Researcher: The target is a CarD-like/TRCF RNAP-interacting domain-containing protein from Eubacteriales.

Target sequence: MSKIKAGDIVGRKSHECDLYFKVMDIRTGEDGSDMAMLKGIDHRLIVFCPLDDLVKIRGTDIEAYWQEVFTRNIKQVKKIIERQEHEHAGNIARALGKINEKHD

Starting nanobody, numbered sequentially along the chain: EVQLVESGGGLVQAGGSLRLSCAASGSTSGIGLMRWYRQAPGKQRELVASIRGLTVTNYVDSVKGRFTISRDNAENTLYLQMNSLKPEDTAVYYCWDRDSDDYSVHYWGQGTQVTVSS

Predicted structure:
């Protein structure tokens, strides 16, 4: 049940499983140590890790991870929209100020 | 910004149990990495346990099998169930979180005292 294989979603224990990766390949060294090539599931990150540093991530935690990514992305979009709305309101205020400054 | 408030500490006999709670408010990380630390008098603050997501946990060896970290996402609350307490567990226990947008920004609670008498 703890056997890691290609296709599994894993976290790195040395990083407290802060990011999740897909196992792309596993290679056994001449000394019997196993290394995995990992690709981030939501980042362009490729790392090589010893197999004993990996924890297999369950489906429920994978779902929860995607919810966290989704929430973070929504927060960033909201910040962009708020800044654009502020800039737009500022442009309208300046335009109205120029109209009011026209001499009668 | 995140605010963390620990509770549930107290005085307990060796072999006893306590359950610590950490209420989080503000722009919390949700199901991101959270930790319990502790600091005994005259010692540096040390990691006790961490949780990522719903079930990915880690413990320092001295507490494995005795302590259980968990979280309630609906209430933004982190827990530490402490069983089979020993005098060496005496410390101020701190809840830790980090900013969801800037992982270099860390948040700490004010701590809750746990005292285990022999």
């Amino acid at each position: 049940m703890s056997k890691i294989k290609a296709g599994d979603i894993v976290g790195r224990k040395s990083h407290e499983c802060d990011l999740y990766f897909k196992v792309m390949d596993i290679r056994t060294g001449e000394d019997g140590s196993d290394m995995a090539m990992l690709k981030g599931i939501d980042h362009r990150l490729i790392v090589f890790c010893p197999l004993d540093d990996l924890v297999k991530i369950r489906g429920t935690d994978i779902e929860a991870y995607w919810q966290e990514v989704f929430t973070r992305n929504i927060k960033q979009v909201k910040k962009i929209i708020e800044r654009q709305e502020h800039e737009h309101a500022g442009n309208i205020a300046r335009a109205l100020g120029k109209i009011n400054e026209k001499h009668d | 910004e995140v605010q963390l408030v620990e509770s549930g500490g107290g005085l307990v006999q060796a072999g006893g149990s306590l359950r610590l709670s950490c209420a989080a408010s503000g722009s919390t990380s949700g199901i991101g990495l959270m930790r319990w630390y502790r600091q005994a008098p005259g010692k540096q603050r040390e990691l006790v346990a961490s949780i990522r997501g719903l079930t990915v946990t880690n413990y320092v060896d001295s507490v494995k099998g005795r302590f259980t970290i968990s979280r309630d996402n609906a209430e933004n609350t982190l827990y530490l169930q402490m069983n089979s307490l020993k005098p060496e567990d005496t410390a101020v226990y701190y809840c830790w979180d980090r900013d969801s947008d800037d992982y270099s920004v860390h948040y700490w609670g004010q701590g809750t005292q746990v005292t285990v008498s022999s």

Modeller: All structures and binding outcomes here come from computed models of the complex, not from measurements.

Researcher: The first mutant combines N58Q and D101V. The binder's Asn58, in CDR2, has no steady contact, while Asp101, in CDR3, forms a salt bridge with the target's Lys79. Does the pair improve complementarity?

Modeller: Yes, predicted binding improves greatly, and this becomes the baseline. Gln58 rests against the target's Lys13 and hydrogen-bonds to its backbone. Val101 packs against the target's Lys75, Gln76 and Lys79 and makes a backbone hydrogen bond to Arg72, while the binder's Tyr103 gains a hydrogen bond to the target's Glu68. Glutamine's longer reach and valine's fit against the hydrocarbon stems of the lysines could both help.

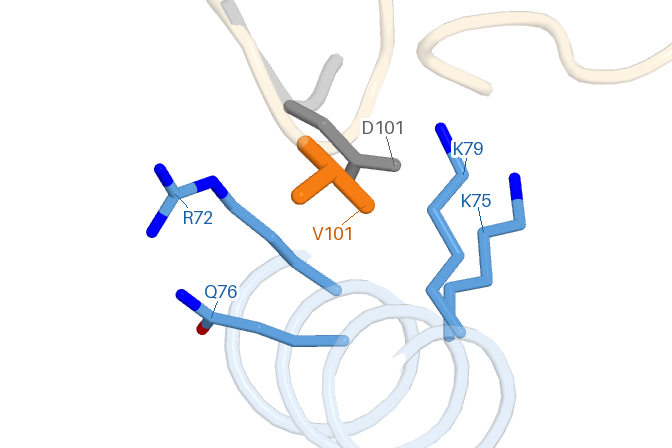
D101V beside the target's Arg72, Lys75, Gln76 and Lys79, with the old side chain gray, the new one orange and target residues blue. Here and below, any dashes link polar atoms that lie close in one sampled model; some don't hold up in repeat predictions, and the text doesn't count them.

Researcher: The binder's Ser27, in CDR1, grazes the target's Lys75, and Ser50, in CDR2, hydrogen-bonds to its Glu16. What are S27Y and S50N likely to do to binding?

Modeller: Likely diminish it, so the baseline stays. Tyr27 finds no steady partner, and Asn50 lies against Glu16 without the hydrogen bond. Neither larger side chain seems to offer anything in return, though either could be responsible.

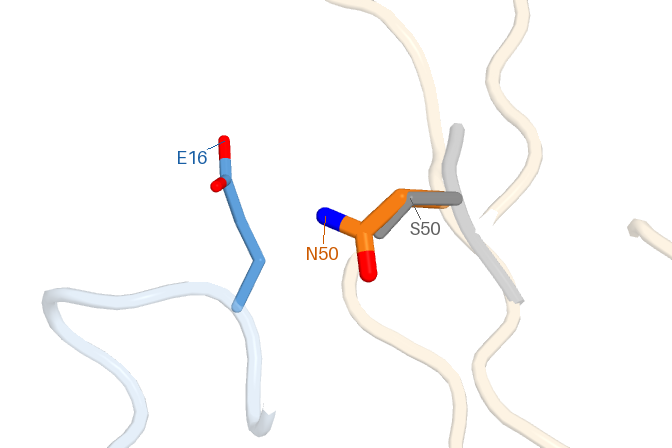
S50N beside the target's Glu16.

Researcher: Is a mutant with V101D and S104D worth synthesizing for tighter binding? The binder's Val101 sits against the target's helix from Arg72 to Lys79, and Ser104, also in CDR3, has no lasting contact.

Modeller: No, it probably binds worse. Asp101 recovers the Lys79 salt bridge but gives up valine's packing and backbone bond, and the binder's Tyr103 loses its bond to the target's Glu68. Asp104 finds no partner. This suggests that packing is worth more than charge pairing at 101, although the added charge at 104 may also matter.

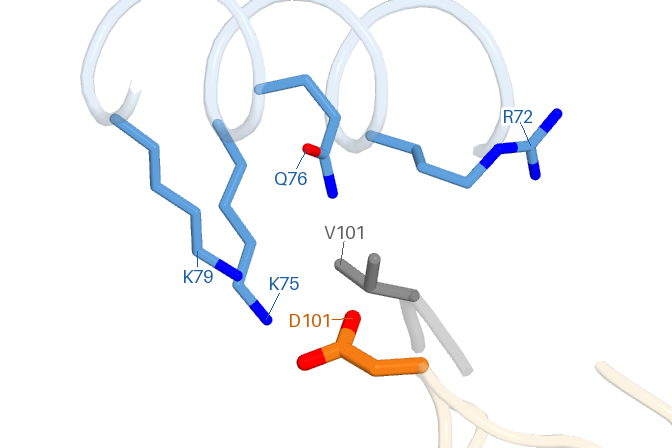
V101D beside the target's Arg72, Lys75, Gln76 and Lys79.

Researcher: The binder's Gly32, in CDR1, only brushes the target's Glu68. Does G32R improve the fit?

Modeller: No, predicted binding is far worse, and no reliable bound arrangement emerges. Arginine near a glutamate looks attractive on paper, but this baseline apparently fails to accommodate it. There are no dependable contacts to show why.

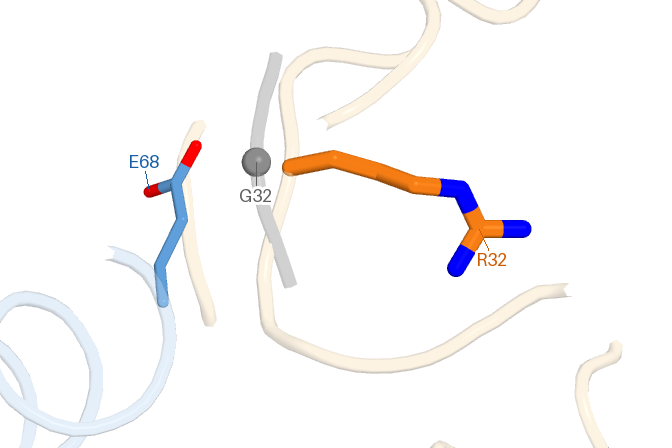
G32R beside the target's Glu68.

Researcher: What is L54W likely to do? The binder's Leu54, in CDR2, leans on the target's Ala64 and makes a backbone hydrogen bond to its Asp61.

Modeller: Likely nothing much, so leucine stays. Trp54 keeps the backbone bond but loses the Ala64 contact, and the binder's Arg52 stops packing against the target's Cys17. There seems to be room for a larger hydrophobic group, but no reward for it.

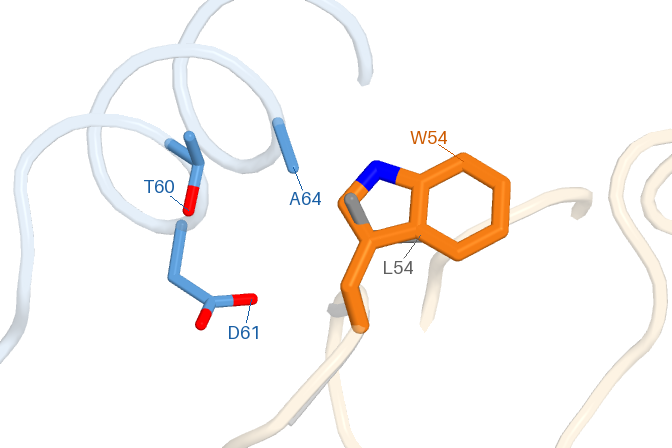
L54W beside the target's Thr60, Asp61 and Ala64.

Researcher: The binder's Leu33, in CDR1, touches the target's Glu16. Arg52, in CDR2, hydrogen-bonds to the backbone of the target's Cys17 and Asp18, packs against them and Tyr20 and Tyr65, and forms a salt bridge with Glu68. Is L33Y with R52Q worth making?

Modeller: No, it probably binds far worse, and the model cannot place it with confidence. Glutamine lacks the charge and length that let arginine join the target's loop to its helix. That is a plausible cause, but the bulkier Tyr33 could be disruptive too.

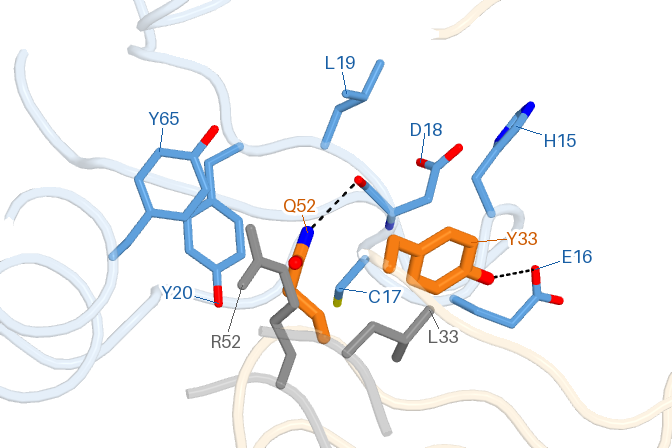
R52Q and L33Y beside the target's loop from His15 to Leu19, with Tyr20 and Tyr65.

Researcher: Do G32L and Y103L improve complementarity? The binder's Gly32 lightly touches the target's Glu68. Tyr103, in CDR3, hydrogen-bonds to both Glu68 and the target's Arg72, and lies against that arginine.

Modeller: No, predicted binding worsens sharply, with no trustworthy pose. Leucine has neither tyrosine's hydroxyl nor its flat ring, which may cost those interactions, but I cannot separate that from the change at 32.

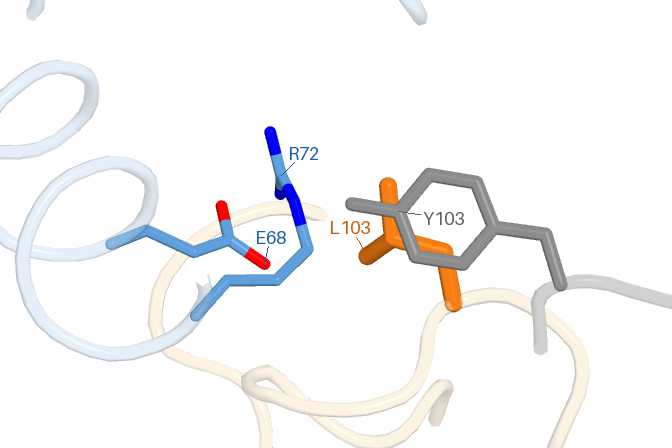
Y103L beside the target's Glu68 and Arg72.

Researcher: In the binder's CDR2, Val56 nestles against the target's Cys17, Ile57 and Asp61, while Gln58 packs on Lys13 and bonds to its backbone. What should V56I with Q58R do to binding?

Modeller: Likely diminish it. Ile56 keeps Cys17 but trades Ile57 and Asp61 for the target's Tyr20. Arg58 keeps the backbone bond but loses the packing, and the binder's Thr55 loses its backbone bond to the target's Asp61. Extra bulk may shift the loop, and a positive charge may sit poorly beside lysine.

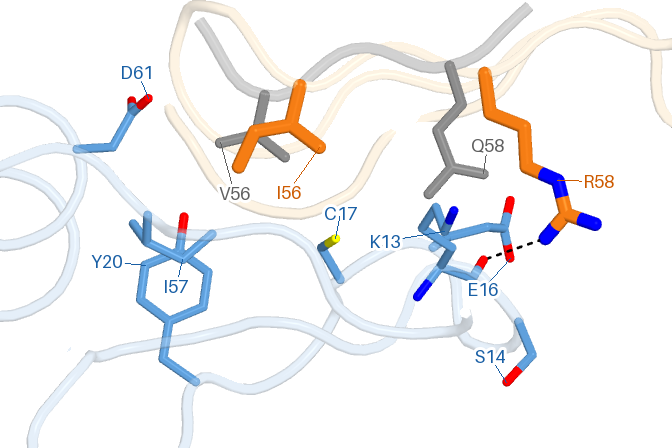
V56I and Q58R among the target's Lys13, Cys17, Tyr20, Ile57 and Asp61.

Researcher: Would you synthesize G32F with Q58S? Again, the binder's Gly32 skims the target's Glu68, and Gln58 holds the target's Lys13.

Modeller: No, it probably binds much worse, and its position on the target is uncertain. Serine may be too short to reach Lys13, or the phenylalanine may be hard to seat in this baseline. The pair does not tell us which.

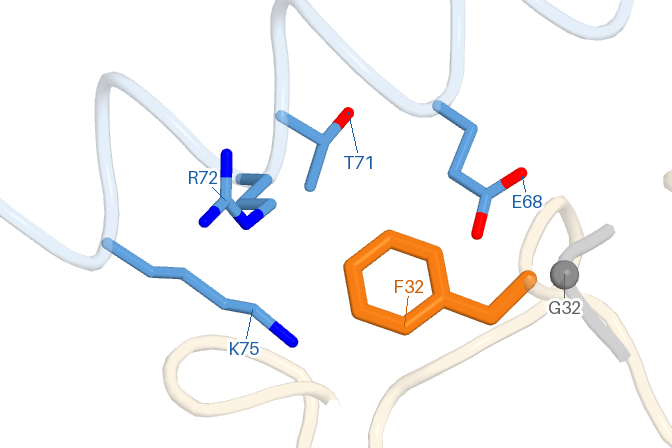
G32F beside the target's Glu68, Thr71, Arg72 and Lys75.

Researcher: The binder's Thr55, in CDR2, hydrogen-bonds to the target's Asp61 through both backbone and side chain. Ser100, in CDR3, bonds to the target's Lys75 and makes a backbone bond to Arg72. Do T55A and S100P improve the interface?

Modeller: No, predicted binding worsens. Ala55 loses hold of Asp61, and Pro100 merely rests against Lys75. Elsewhere, the binder's Leu33 moves from the target's Glu16 to Asp18 and Glu68, its Tyr37 replaces Ser50 in bonding to Glu16, and its Ile31 leaves the target's Ala64. The new contacts apparently fail to make up for the losses.

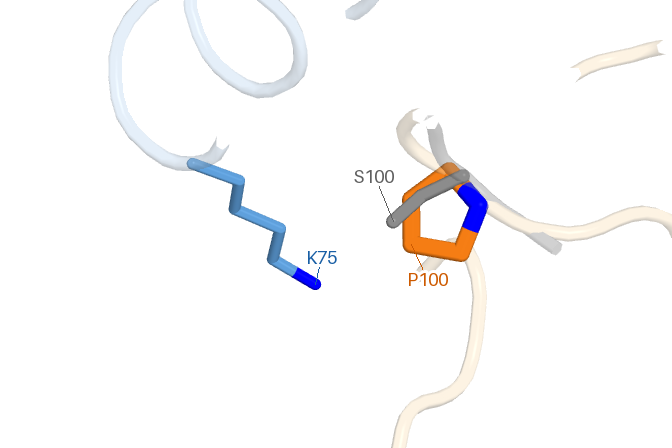
S100P beside the target's Lys75.

Researcher: What is S100P likely to do alone, given the binder serine's bonds to the target's Arg72 and Lys75?

Modeller: Likely diminish binding. Pro100 again packs against Lys75 without either bond. The binder's Val56 also loses the target's Ile57 and Asp61, and its Val101 loses the target's Gln76. Proline has no hydroxyl or backbone NH and restricts the loop's shape, which may explain the cost. It is enough by itself to lower the prediction, so the cost of T55A remains unclear.

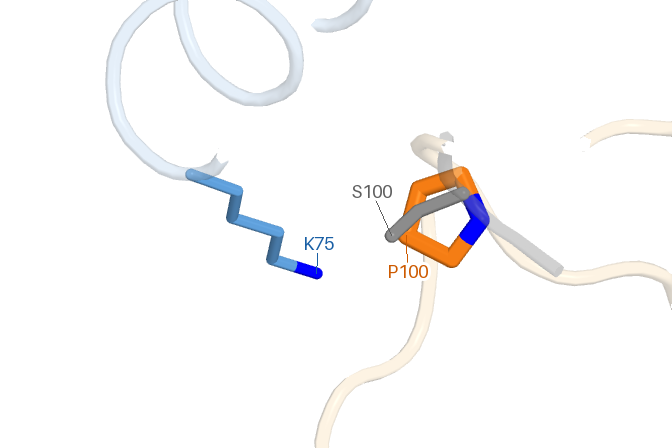
S100P as a single change beside the target's Lys75.

Researcher: Is L54S worth making? The binder's Leu54 has its backbone bond to the target's Asp61 and its side chain against Ala64.

Modeller: No, it probably binds far worse. Ser54 keeps its own backbone bond but loses Ala64, and the neighboring Thr55 loses its backbone bond to Asp61. Tryptophan also gives up Ala64 with no clear penalty, so that contact cannot be the whole explanation. Hydrophobic bulk here may help keep CDR2 seated.

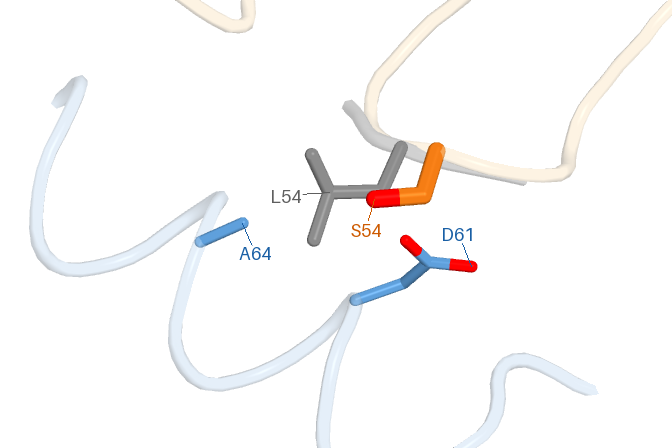
L54S beside the target's Asp61 and Ala64.

Researcher: The binder's Thr55 grips the target's Asp61 by backbone and side chain. Does T55S improve complementarity?

Modeller: No, predicted binding is essentially unchanged, and threonine stays. Ser55 preserves both bonds, and the binder's Leu54 picks up the target's Thr60. The hydroxyl appears to do the useful work, while threonine's methyl group seems dispensable.

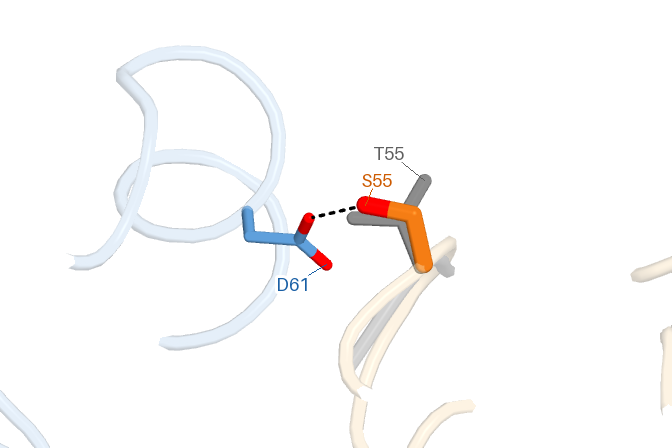
T55S beside the target's Asp61.

Researcher: What are L33Y and T55N likely to do together? The binder's Leu33 lies against the target's Glu16, and Thr55 bonds to its Asp61.

Modeller: Likely diminish binding severely, with no convincing complex predicted. Both mutants containing Tyr33 behave this way, so its ring may crowd the target's loop. It never appears alone, though, and asparagine may also fit Asp61 less well than a small hydroxyl side chain.

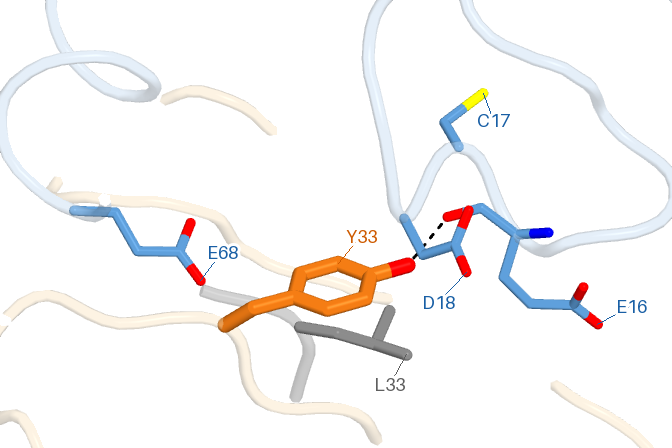
L33Y beside the target's Glu16, Cys17, Asp18 and Glu68.

Researcher: The binder's Val101 packs against the target's Lys75, Gln76 and Lys79, with a backbone bond to Arg72. Is V101Y worth synthesizing?

Modeller: No, it probably binds far worse, and the model settles on no reliable pose. As this is the only change, the likely reading is that the helix surface suits a compact hydrophobic group and cannot take a long aromatic one.

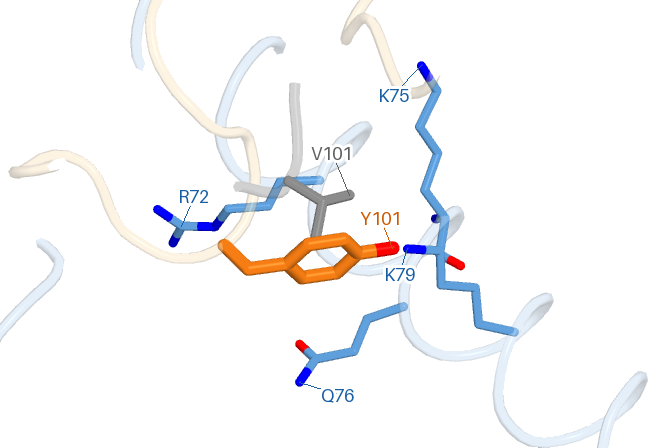
V101Y beside the target's Arg72, Lys75, Gln76 and Lys79.

Researcher: The binder's Arg35, in CDR1, forms a salt bridge with the target's Glu16. Does R35I improve the fit?

Modeller: Yes, predicted binding improves, and this becomes the baseline. Ile35 only just reaches Glu16, and the binder's Ser50 loses its hydrogen bond to that residue. However, the binder's framework Leu47 now packs against Glu16, while its Leu33 and Leu54 gain the target's Asp18 and Thr60, respectively. Removing the long arginine may let the surfaces settle closer, outweighing the lost polar bonds.

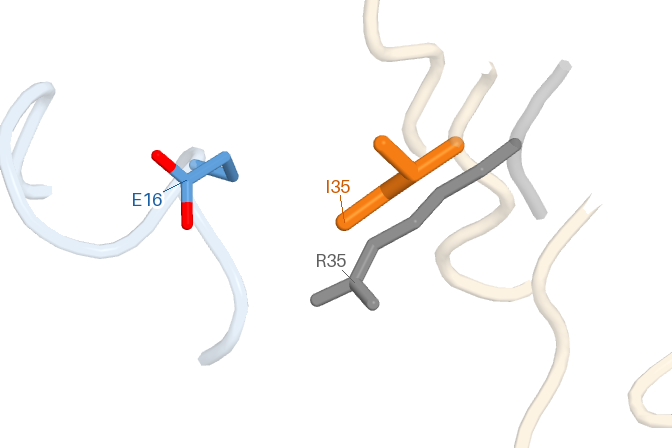
R35I beside the target's Glu16.

Researcher: What is G32R likely to do on this baseline? The binder's Gly32 still makes only glancing contact with the target's Glu68.

Modeller: Likely enhance binding, so it is carried forward. Arg32 itself just brushes Glu68, with no salt bridge, while the binder's Thr28 gains a backbone hydrogen bond to the target's Lys75. The same change is strongly unfavorable with Arg35 present. Perhaps two nearby arginines repel each other, or Ile35 lets CDR1 sit differently, but the contacts do not settle it.

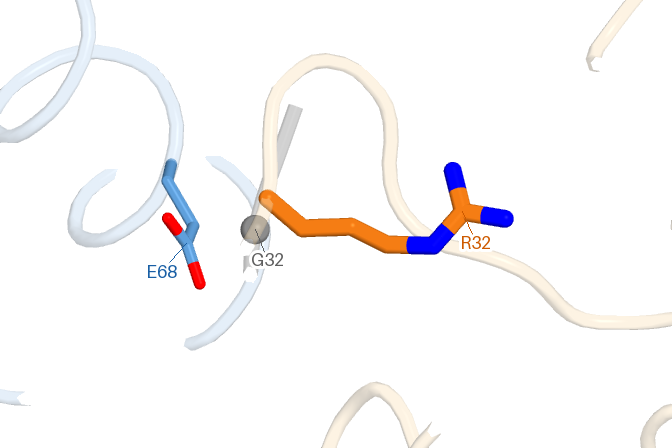
G32R beside the target's Glu68 in the nanobody carrying Ile35.

Researcher: Which design is best overall?

Modeller: The one carrying G32R, R35I, N58Q and D101V. It is predicted to bind far better than the start, with moderate confidence in the modelled interface.

Its sequence is: EVQLVESGGGLVQAGGSLRLSCAASGSTSGIRLMIWYRQAPGKQRELVASIRGLTVTQYVDSVKGRFTISRDNAENTLYLQMNSLKPEDTAVYYCWDRDSVDYSVHYWGQGTQVTVSS

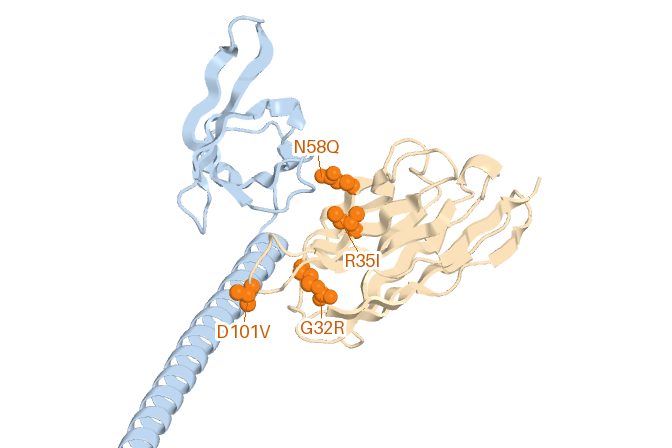
The whole final complex, with the target pale blue, the binder pale orange and side chains that differ from the start as orange spheres.

Researcher: What does this target want from a binder?

Modeller: The predictions favor close packing around the target's Glu16 loop and along its helical surface from Thr60 to Lys79, supported by well-placed hydrogen bonds.

In CDR2, they favor Arg52 spanning the target's loop and Glu68, a large hydrophobic residue at 54, and threonine or serine at 55 for the target's Asp61. Val56 and Gln58 cover the target's Cys17 and Lys13, though their evidence comes from paired changes. In CDR3, they favor Ser100 and a compact Val101 against the target's helix, with Tyr103 bonding to its Glu68. In CDR1, they favor aliphatic Leu33 and Ile35 around the target's Glu16, and Arg32 once Ile35 is in place.

They argue against serine at the binder's position 54, proline at 100, tyrosine at 101 and arginines at both 32 and 35, and less firmly against tyrosine at 33. A salt bridge is not automatically worth keeping here, since both mutants that give one up for hydrophobic packing are predicted to bind better.